A nanobody against a DUF2007 domain

The surface covered by this nanobody ran from a helix, through a short loop, onto an exposed strand, with the target's N-terminus alongside. The target was a DUF2007 domain-containing protein from Phocaeicola paurosaccharolyticus. All structures and binding changes came from computer prediction, with nothing measured at the bench.

Target sequence: MTLKSLPQMQNSYQLAILKSILDDEEIPYFVRNENLSAAYGFIPDFQEELQVSEENYDRAIEIIKKGFPEITIE

Starting nanobody: QVQLQESGGGLVQAGGSLRLSCAASGQTFSDYNMGWFRQAPGKEREFVALIAVAFGEAYYADSVQGRFTISRDNAETTVYLQMNSLKPEDTAVYYCAANRRYRISTGGSYDYWGQGTQVTVSS

Predicted complex (target, then binder):
Amino acid sequence: MTLKSLPQMQNSYQLAILKSILDDEEIPYFVRNENLSAAYGFIPDFQEELQVSEENYDRAIEIIKKGFPEITIE
Amino acid sequence: QVQLQESGGGLVQAGGSLRLSCAASGQTFSDYNMGWFRQAPGKEREFVALIAVAFGEAYYADSVQGRFTISRDNAETTVYLQMNSLKPEDTAVYYCAANRRYRISTGGSYDYWGQGTQVTVSS
């Protein structure tokens, strides 16, 4: 199973809403919080990284585009 | 909403075994990933084991791999942690945790937590 990272949210509120939407859409996601930069303690607020399967990636991106238009997706 | 209650802790000699139980009540039990965490005095809470619904797999911390087994009984809405070959280093308060079936985490990203049960392993 190949995992792909979702775009970072701008704050913890957006992240919580995204998790709730993924739960409601029945899209499995992994929660990663192992960025070495955050381990140094210089970042005021370390945001969790969400990953989904390649199969679910396009669907998850459409959810983000619709629910969070302020998030830039390339 | 889910409520979790741990039981089965106690005092055991090194090399012994214990089985912890976590009874769940509330929403559909089979929709939740279930995990066990532990915290020793003066230490950070650490991951022990998790059983994921979405992938049907169990995951273990390296320190307990091969000694501990997580399982679930959907009919009794209970998750178990069978702890074998116990060491004094396993002494801690053990916590049961749950989150929605689609969120997989070995960190503290869980929505519901139990109150904890003490396990003490004497040398």
């Amino acid at each position: 199973m190949t995992l792909k990272s979702l775009p970072q949210m701008q704050n913890s509120y957006q992240l919580a809403i995204l998790k709730s939407i993924l739960d409601d859409e029945e899209i499995p996601y992994f929660v990663r919080n192992e960025n070495l930069s955050a381990a140094y303690g210089f970042i005021p607020d370390f945001q969790e990284e969400l990953q989904v399967s390649e199969e679910n990636y396009d669907r998850a991106i459409e959810i983000i585009k619709k629910g969070f238009p302020e998030i830039t997706i390339e | 909403q889910v409520q979790l209650q741990e039981s089965g802790g106690g005092l055991v000699q090194a090399g012994g075994s214990l089985r912890l139980s976590c009874a769940a009540s509330g929403q559909t039990f089979s929709d939740y990933n279930m995990g066990w965490f532990r915290q020793a005095p003066g230490k950070e809470r650490e991951f022990v084991a998790l059983i994921a619904v979405a992938f049907g797999e169990a995951y273990y911390a390296d320190s307990v791999q091969g000694r501990f087994t997580i399982s679930r009984d959907n009919a009794e809405t209970t998750v178990y942690l069978q702890m074998n070959s116990l060491k004094p280093e396993d002494t801690a308060v053990y916590y049961c945790a749950a989150n929605r079936r689609y969120r997989i985490s070995t960190g503290g990203s869980y929505d519901y937590w139990g109150q904890g049960t003490q396990v003490t392993v004497s040398s």

Numbering runs sequentially along each chain, without an antibody scheme. Binder positions 50 to 59 lay in the CDR2 region and 100 to 109 in CDR3. Each variant was built on the reference, the best design so far, which was initially the starting nanobody.

The first variant combined F55L and I104A. Binder F55 had rested on target M1, P28 and F30, while I104 lay against F30 and made backbone hydrogen bonds to Y29 and V31. The variant was predicted to bind worse. It had no reliable pose, and either swap could have removed useful hydrophobic surface.

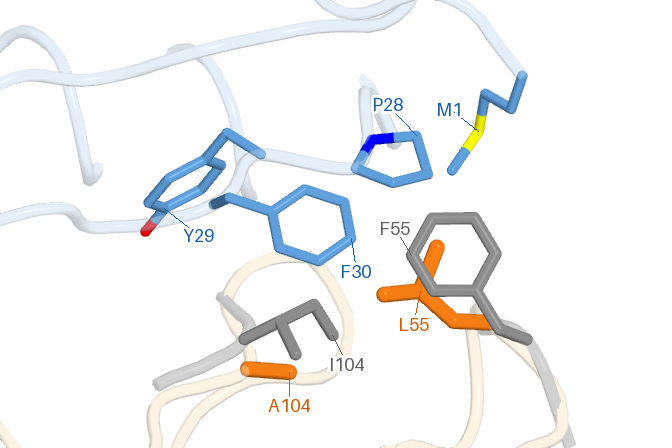
F55L and I104A overlaid on the earlier pose near target M1, P28 and F30, with old side chains gray, new ones orange and target residues blue. Only one of the repeated predictions is pictured each time, with dashes for its possible hydrogen bonds; the text goes by what most predictions agree on, which may be fewer bonds.

Y102F removed the hydroxyl from a binder ring that lay on target E26, I27 and P28, with its backbone bonded to Y29. Carrying it, the binder was expected to attach with about equal firmness. Phenylalanine kept all these contacts, suggesting that the hydroxyl contributed little.

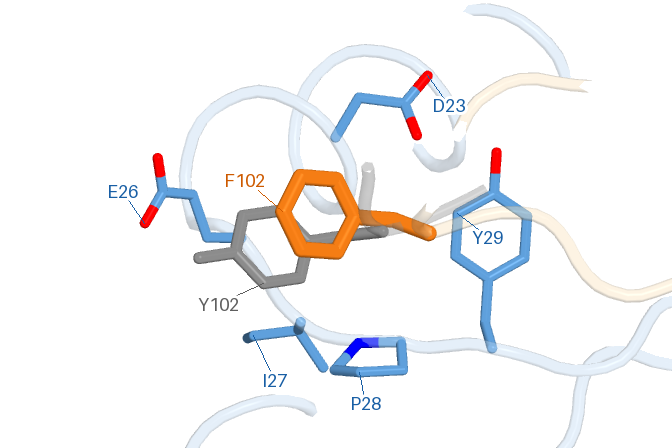
Y102F beside target E26, I27, P28 and Y29.

Y102I put a branched aliphatic side chain against the same loop. The variant lost predicted affinity. Its placement was uncertain, and isoleucine may have fitted the loop less well than a flat ring.

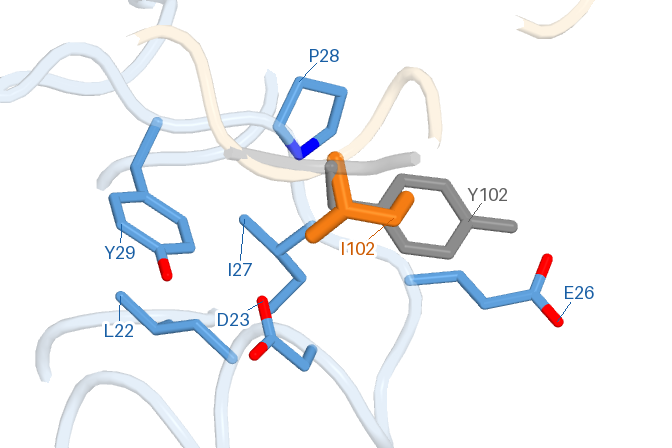
Y102I beside target E26, I27, P28 and Y29.

Y102L and I104P changed both binder residues whose backbones bonded to the target strand. In predicted binding, the advantage went to the reference. No dependable pose emerged. Proline lacks a backbone NH and could have disrupted the pairing, though leucine may also have contributed.

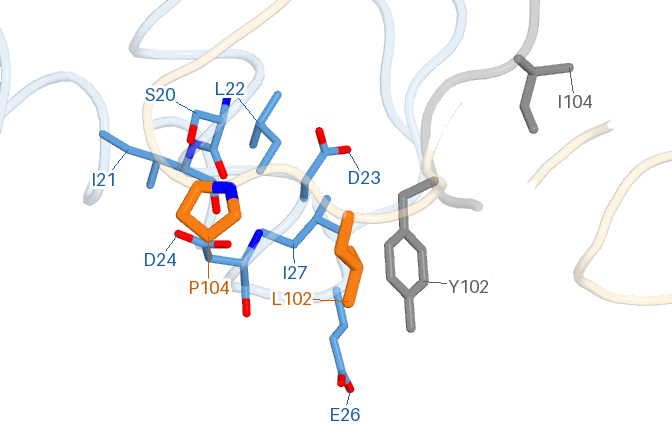
Y102L and I104P overlaid on the earlier pose near target D23, E26 and I27.

F55S replaced the binder ring on target M1, P28 and F30, while S109Y enlarged a residue that only grazed K19 and E48. The pair pushed predicted binding downward. Without a trustworthy pose, lost hydrophobic contact could not be separated from added bulk.

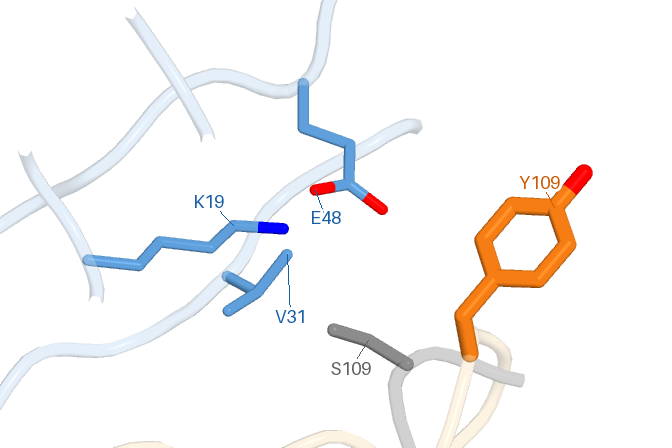
S109Y overlaid on the earlier pose near target K19, V31 and E48.

I104L exchanged the binder side chain on target F30 for its isomer. This variant was predicted to bind worse, and its pose was unresolved. Shape probably mattered, since isoleucine branches at the beta carbon and favors the extended backbone needed for strand pairing.

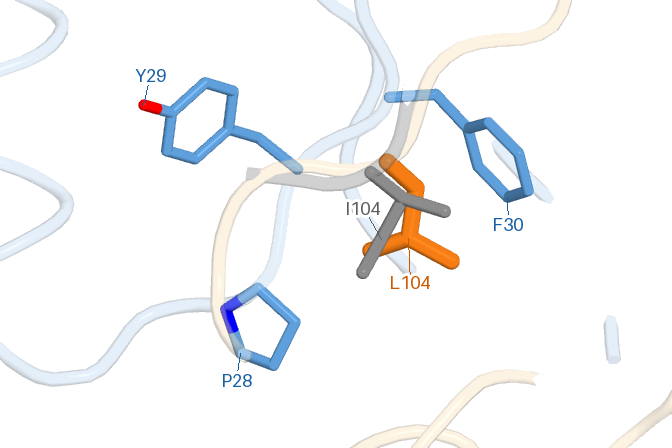
I104L beside target P28, Y29 and F30.

Y102T came with R103S. Binder Y102 had covered the target loop, while R103 formed a salt bridge with D23, hydrogen bonded to Y29 and lay on Y29 and V31. Carrying both swaps, the binder was expected to hold about as firmly. T102 kept the backbone bond, touched E26 and hydrogen bonded to D23, while S103 and I104 rested on Y29. The new polar contact may have offset the losses.

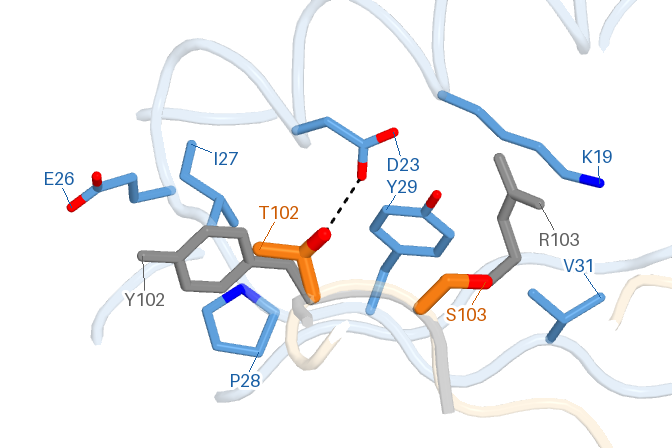
Y102T and R103S near target D23, E26, Y29 and V31.

R100Y replaced the binder's other salt bridge partner for target D23. The variant roughly kept the reference's predicted affinity. Y100 found no lasting contact, while F55 picked up target L3, so this bridge seemed dispensable here.

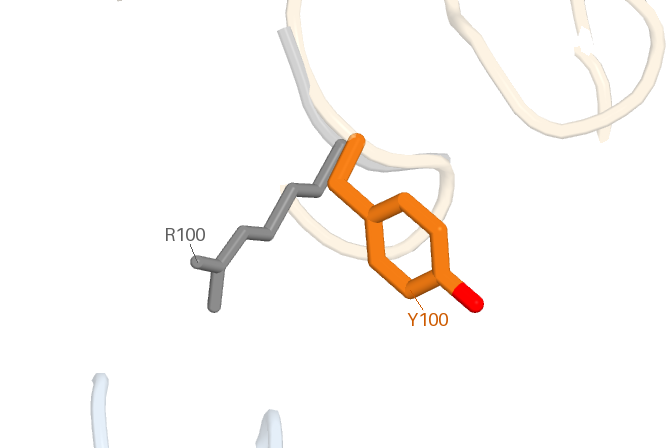
R100Y with the old binder overlaid on the new pose and no target residue close enough to draw.

Y102F returned together with I104F, changing the binder residues on the target loop and on F30. The predicted binding comparison favored the reference, and the variant could not be placed reliably. Because Y102F alone had been neutral, the bulky ring at 104 was the likelier cause.

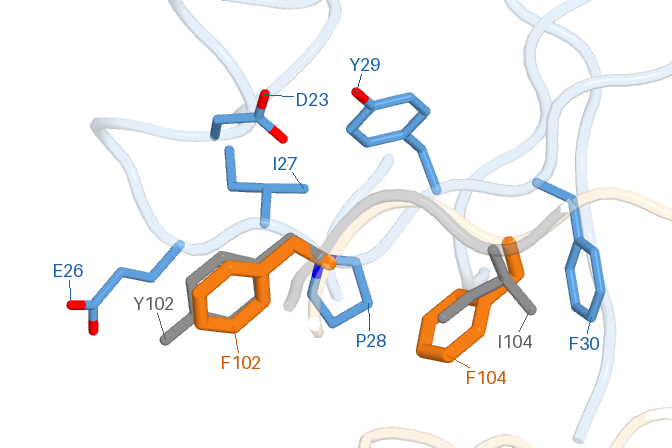
Y102F and I104F near target E26, P28, Y29 and F30.

R103Y and S109D replaced the binder arginine that reached target D23, Y29 and V31 and the serine near K19 and E48. Together they drove predicted binding down. No clear pose resulted, though losing a positive charge and adding a negative one may have suited this acidic surface poorly.

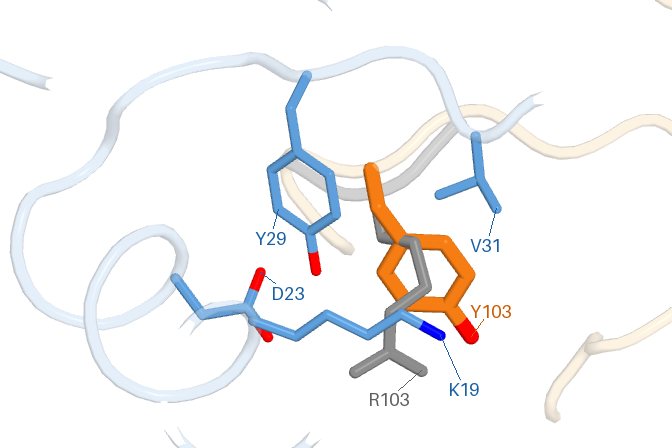
R103Y near target K19, D23, Y29 and V31.

R103Y was then paired with S105T, at a binder serine that only brushed target V31. This variant was predicted to bind better and became the reference. Y103 gave up the salt bridge but lay against K19, Y29, V31 and E34, and both it and T105 hydrogen bonded to E34. Elsewhere, binder E57 bonded to the M1 backbone, F55 reached L3 and I104 touched P28. The paired hydroxyls plausibly anchored CDR3 on the E34 carboxylate, although neither swap was tested alone.

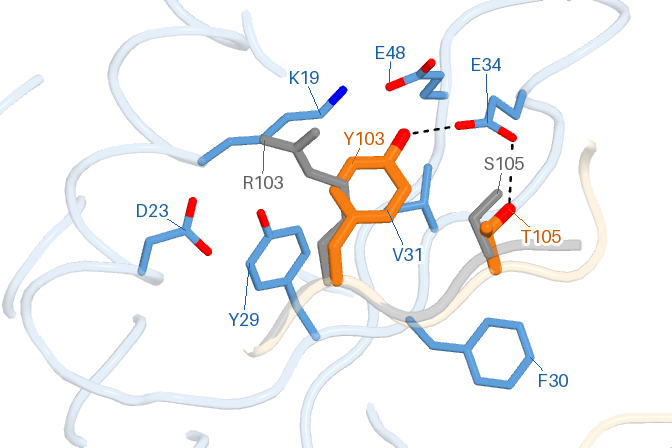
R103Y and S105T near target K19, Y29, V31 and E34.

E57G removed the binder side chain bonded to target M1, and R101S changed one with no persistent target contact. Carrying both, the binder was expected to attach far less firmly. The pose was uncertain, and either the missing bond or altered loop conformations could have been responsible.

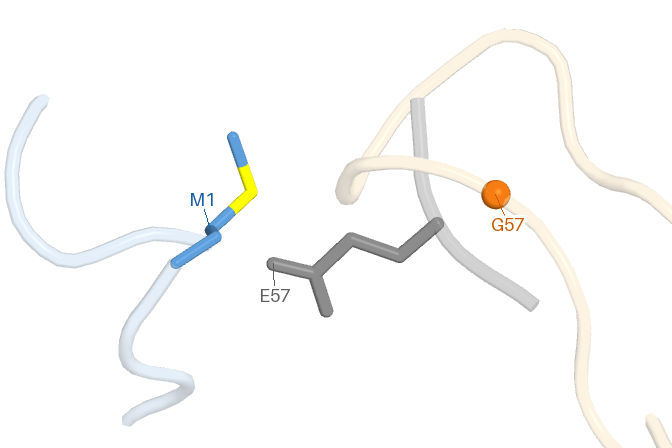
E57G beside target M1.

Y102L and T105S altered the binder ring on the target loop and the threonine bonded to E34. The variant lost much of its predicted affinity and had no convincing pose. Serine kept a hydroxyl, so the missing methyl, the missing ring or both may have mattered.

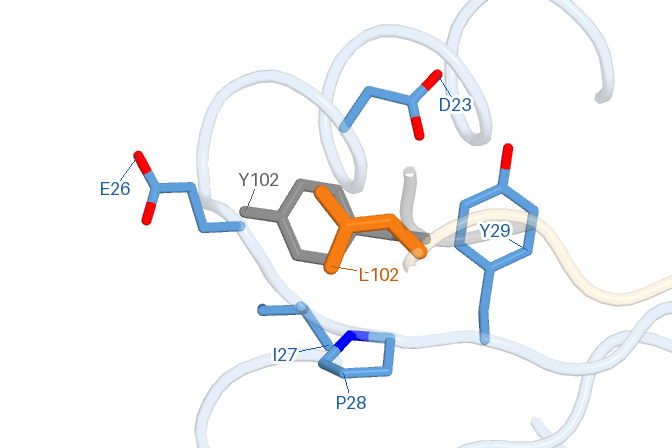
Y102L beside target E26, I27, P28 and Y29.

Y103L and S109R replaced two binder residues that now hydrogen bonded to target E34, with Y103 also covering K19, Y29 and V31. In predicted binding, the reference won by a wide margin. The variant lacked a reliable pose, and arginine's positive charge apparently could not make up for the two lost hydroxyls.

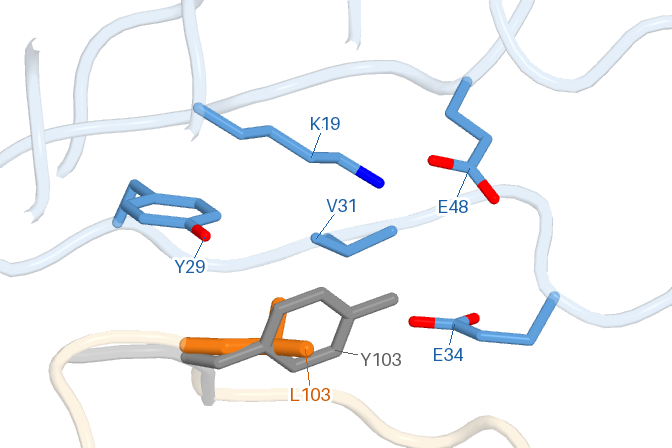
Y103L near target K19, Y29, V31 and E34.

T105P replaced the binder threonine that touched and bonded to target E34. It pushed predicted binding sharply downward, leaving the pose in doubt. Proline offers neither a hydroxyl nor a backbone NH, and it may also have distorted the neighboring strand pairing.

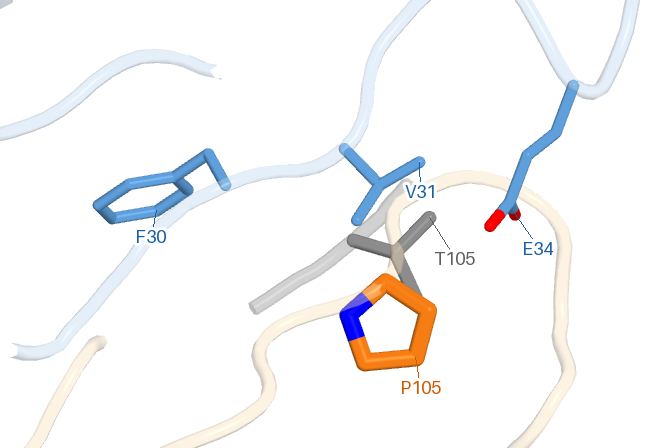
T105P near target F30, V31 and E34.

G108E and S109N changed a binder glycine that skimmed target E34 and N35 and the serine bonded to E34. The variant was predicted to bind better and became the reference. E108 only grazed N35 and N109 only grazed E34, so the contacts did not explain the gain.

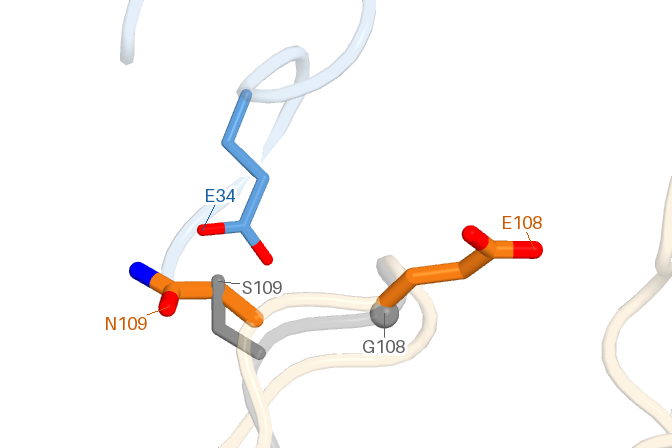
G108E and S109N near target E34.

L50Y enlarged a binder residue that rested on target F30. With it, the binder was expected to attach much less firmly. No credible pose emerged, and the ring may have crowded the space around F30.

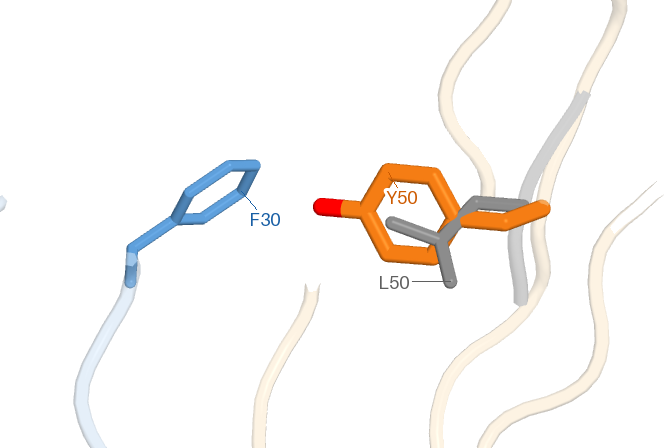
L50Y overlaid on the earlier pose beside target F30.

F55V shrank the binder side chain spanning target M1, L3, P28 and F30. The variant made a large gain in predicted affinity and became the reference. V55 touched only M1 and P28. Binder E57 lost its bond to M1, and I104 its packing on P28 and Y29, but R100 regained the D23 salt bridge and bonded to Y29, while Y102 settled against D23. A compact side chain perhaps let CDR3 seat better. Leucine and serine had been tried here only alongside other swaps, so smallness alone was not established as the cause.

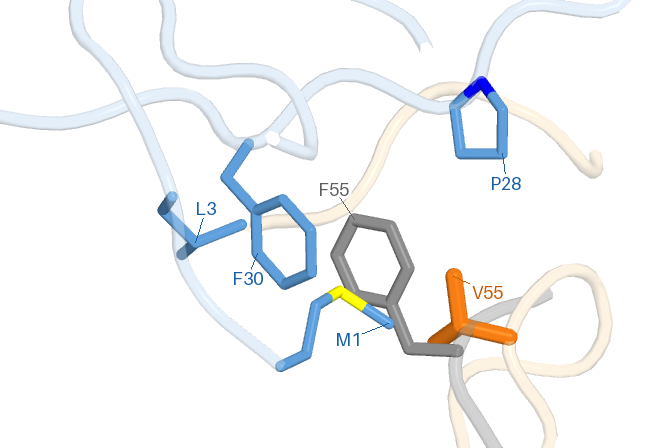
F55V near target M1, L3, P28 and F30.

This last reference was the best design overall, carrying F55V, R103Y, S105T, G108E and S109N. It had a confidently modelled interface and far better predicted binding than the start.

Final nanobody: QVQLQESGGGLVQAGGSLRLSCAASGQTFSDYNMGWFRQAPGKEREFVALIAVAVGEAYYADSVQGRFTISRDNAETTVYLQMNSLKPEDTAVYYCAANRRYYITTGENYDYWGQGTQVTVSS

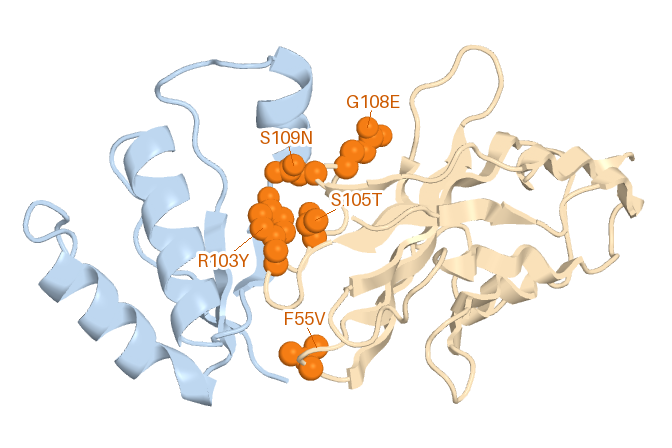
The final complex, with the target pale blue, the binder pale orange and side chains that differ from the start as orange spheres.

The predictions favored a binder whose backbone at 102 and 104 paired with target Y29 and V31. Isoleucine suited 104, beside F30, and an aromatic ring suited 102, although threonine was tolerated there alongside S103. Target E34 was best met by neutral hydrogen bond donors: Y103, whose ring also covered K19, Y29 and V31, together with T105 and, in the final model, N109. In CDR2, compact V55 joined A54 on target P28, while Y59 lay on F30. Binder R100 paired with D23, though it had been replaceable earlier. The predictions argued against proline in the 104 to 105 stretch, other hydrophobic shapes at 104, isoleucine at 102 and tyrosine at 50.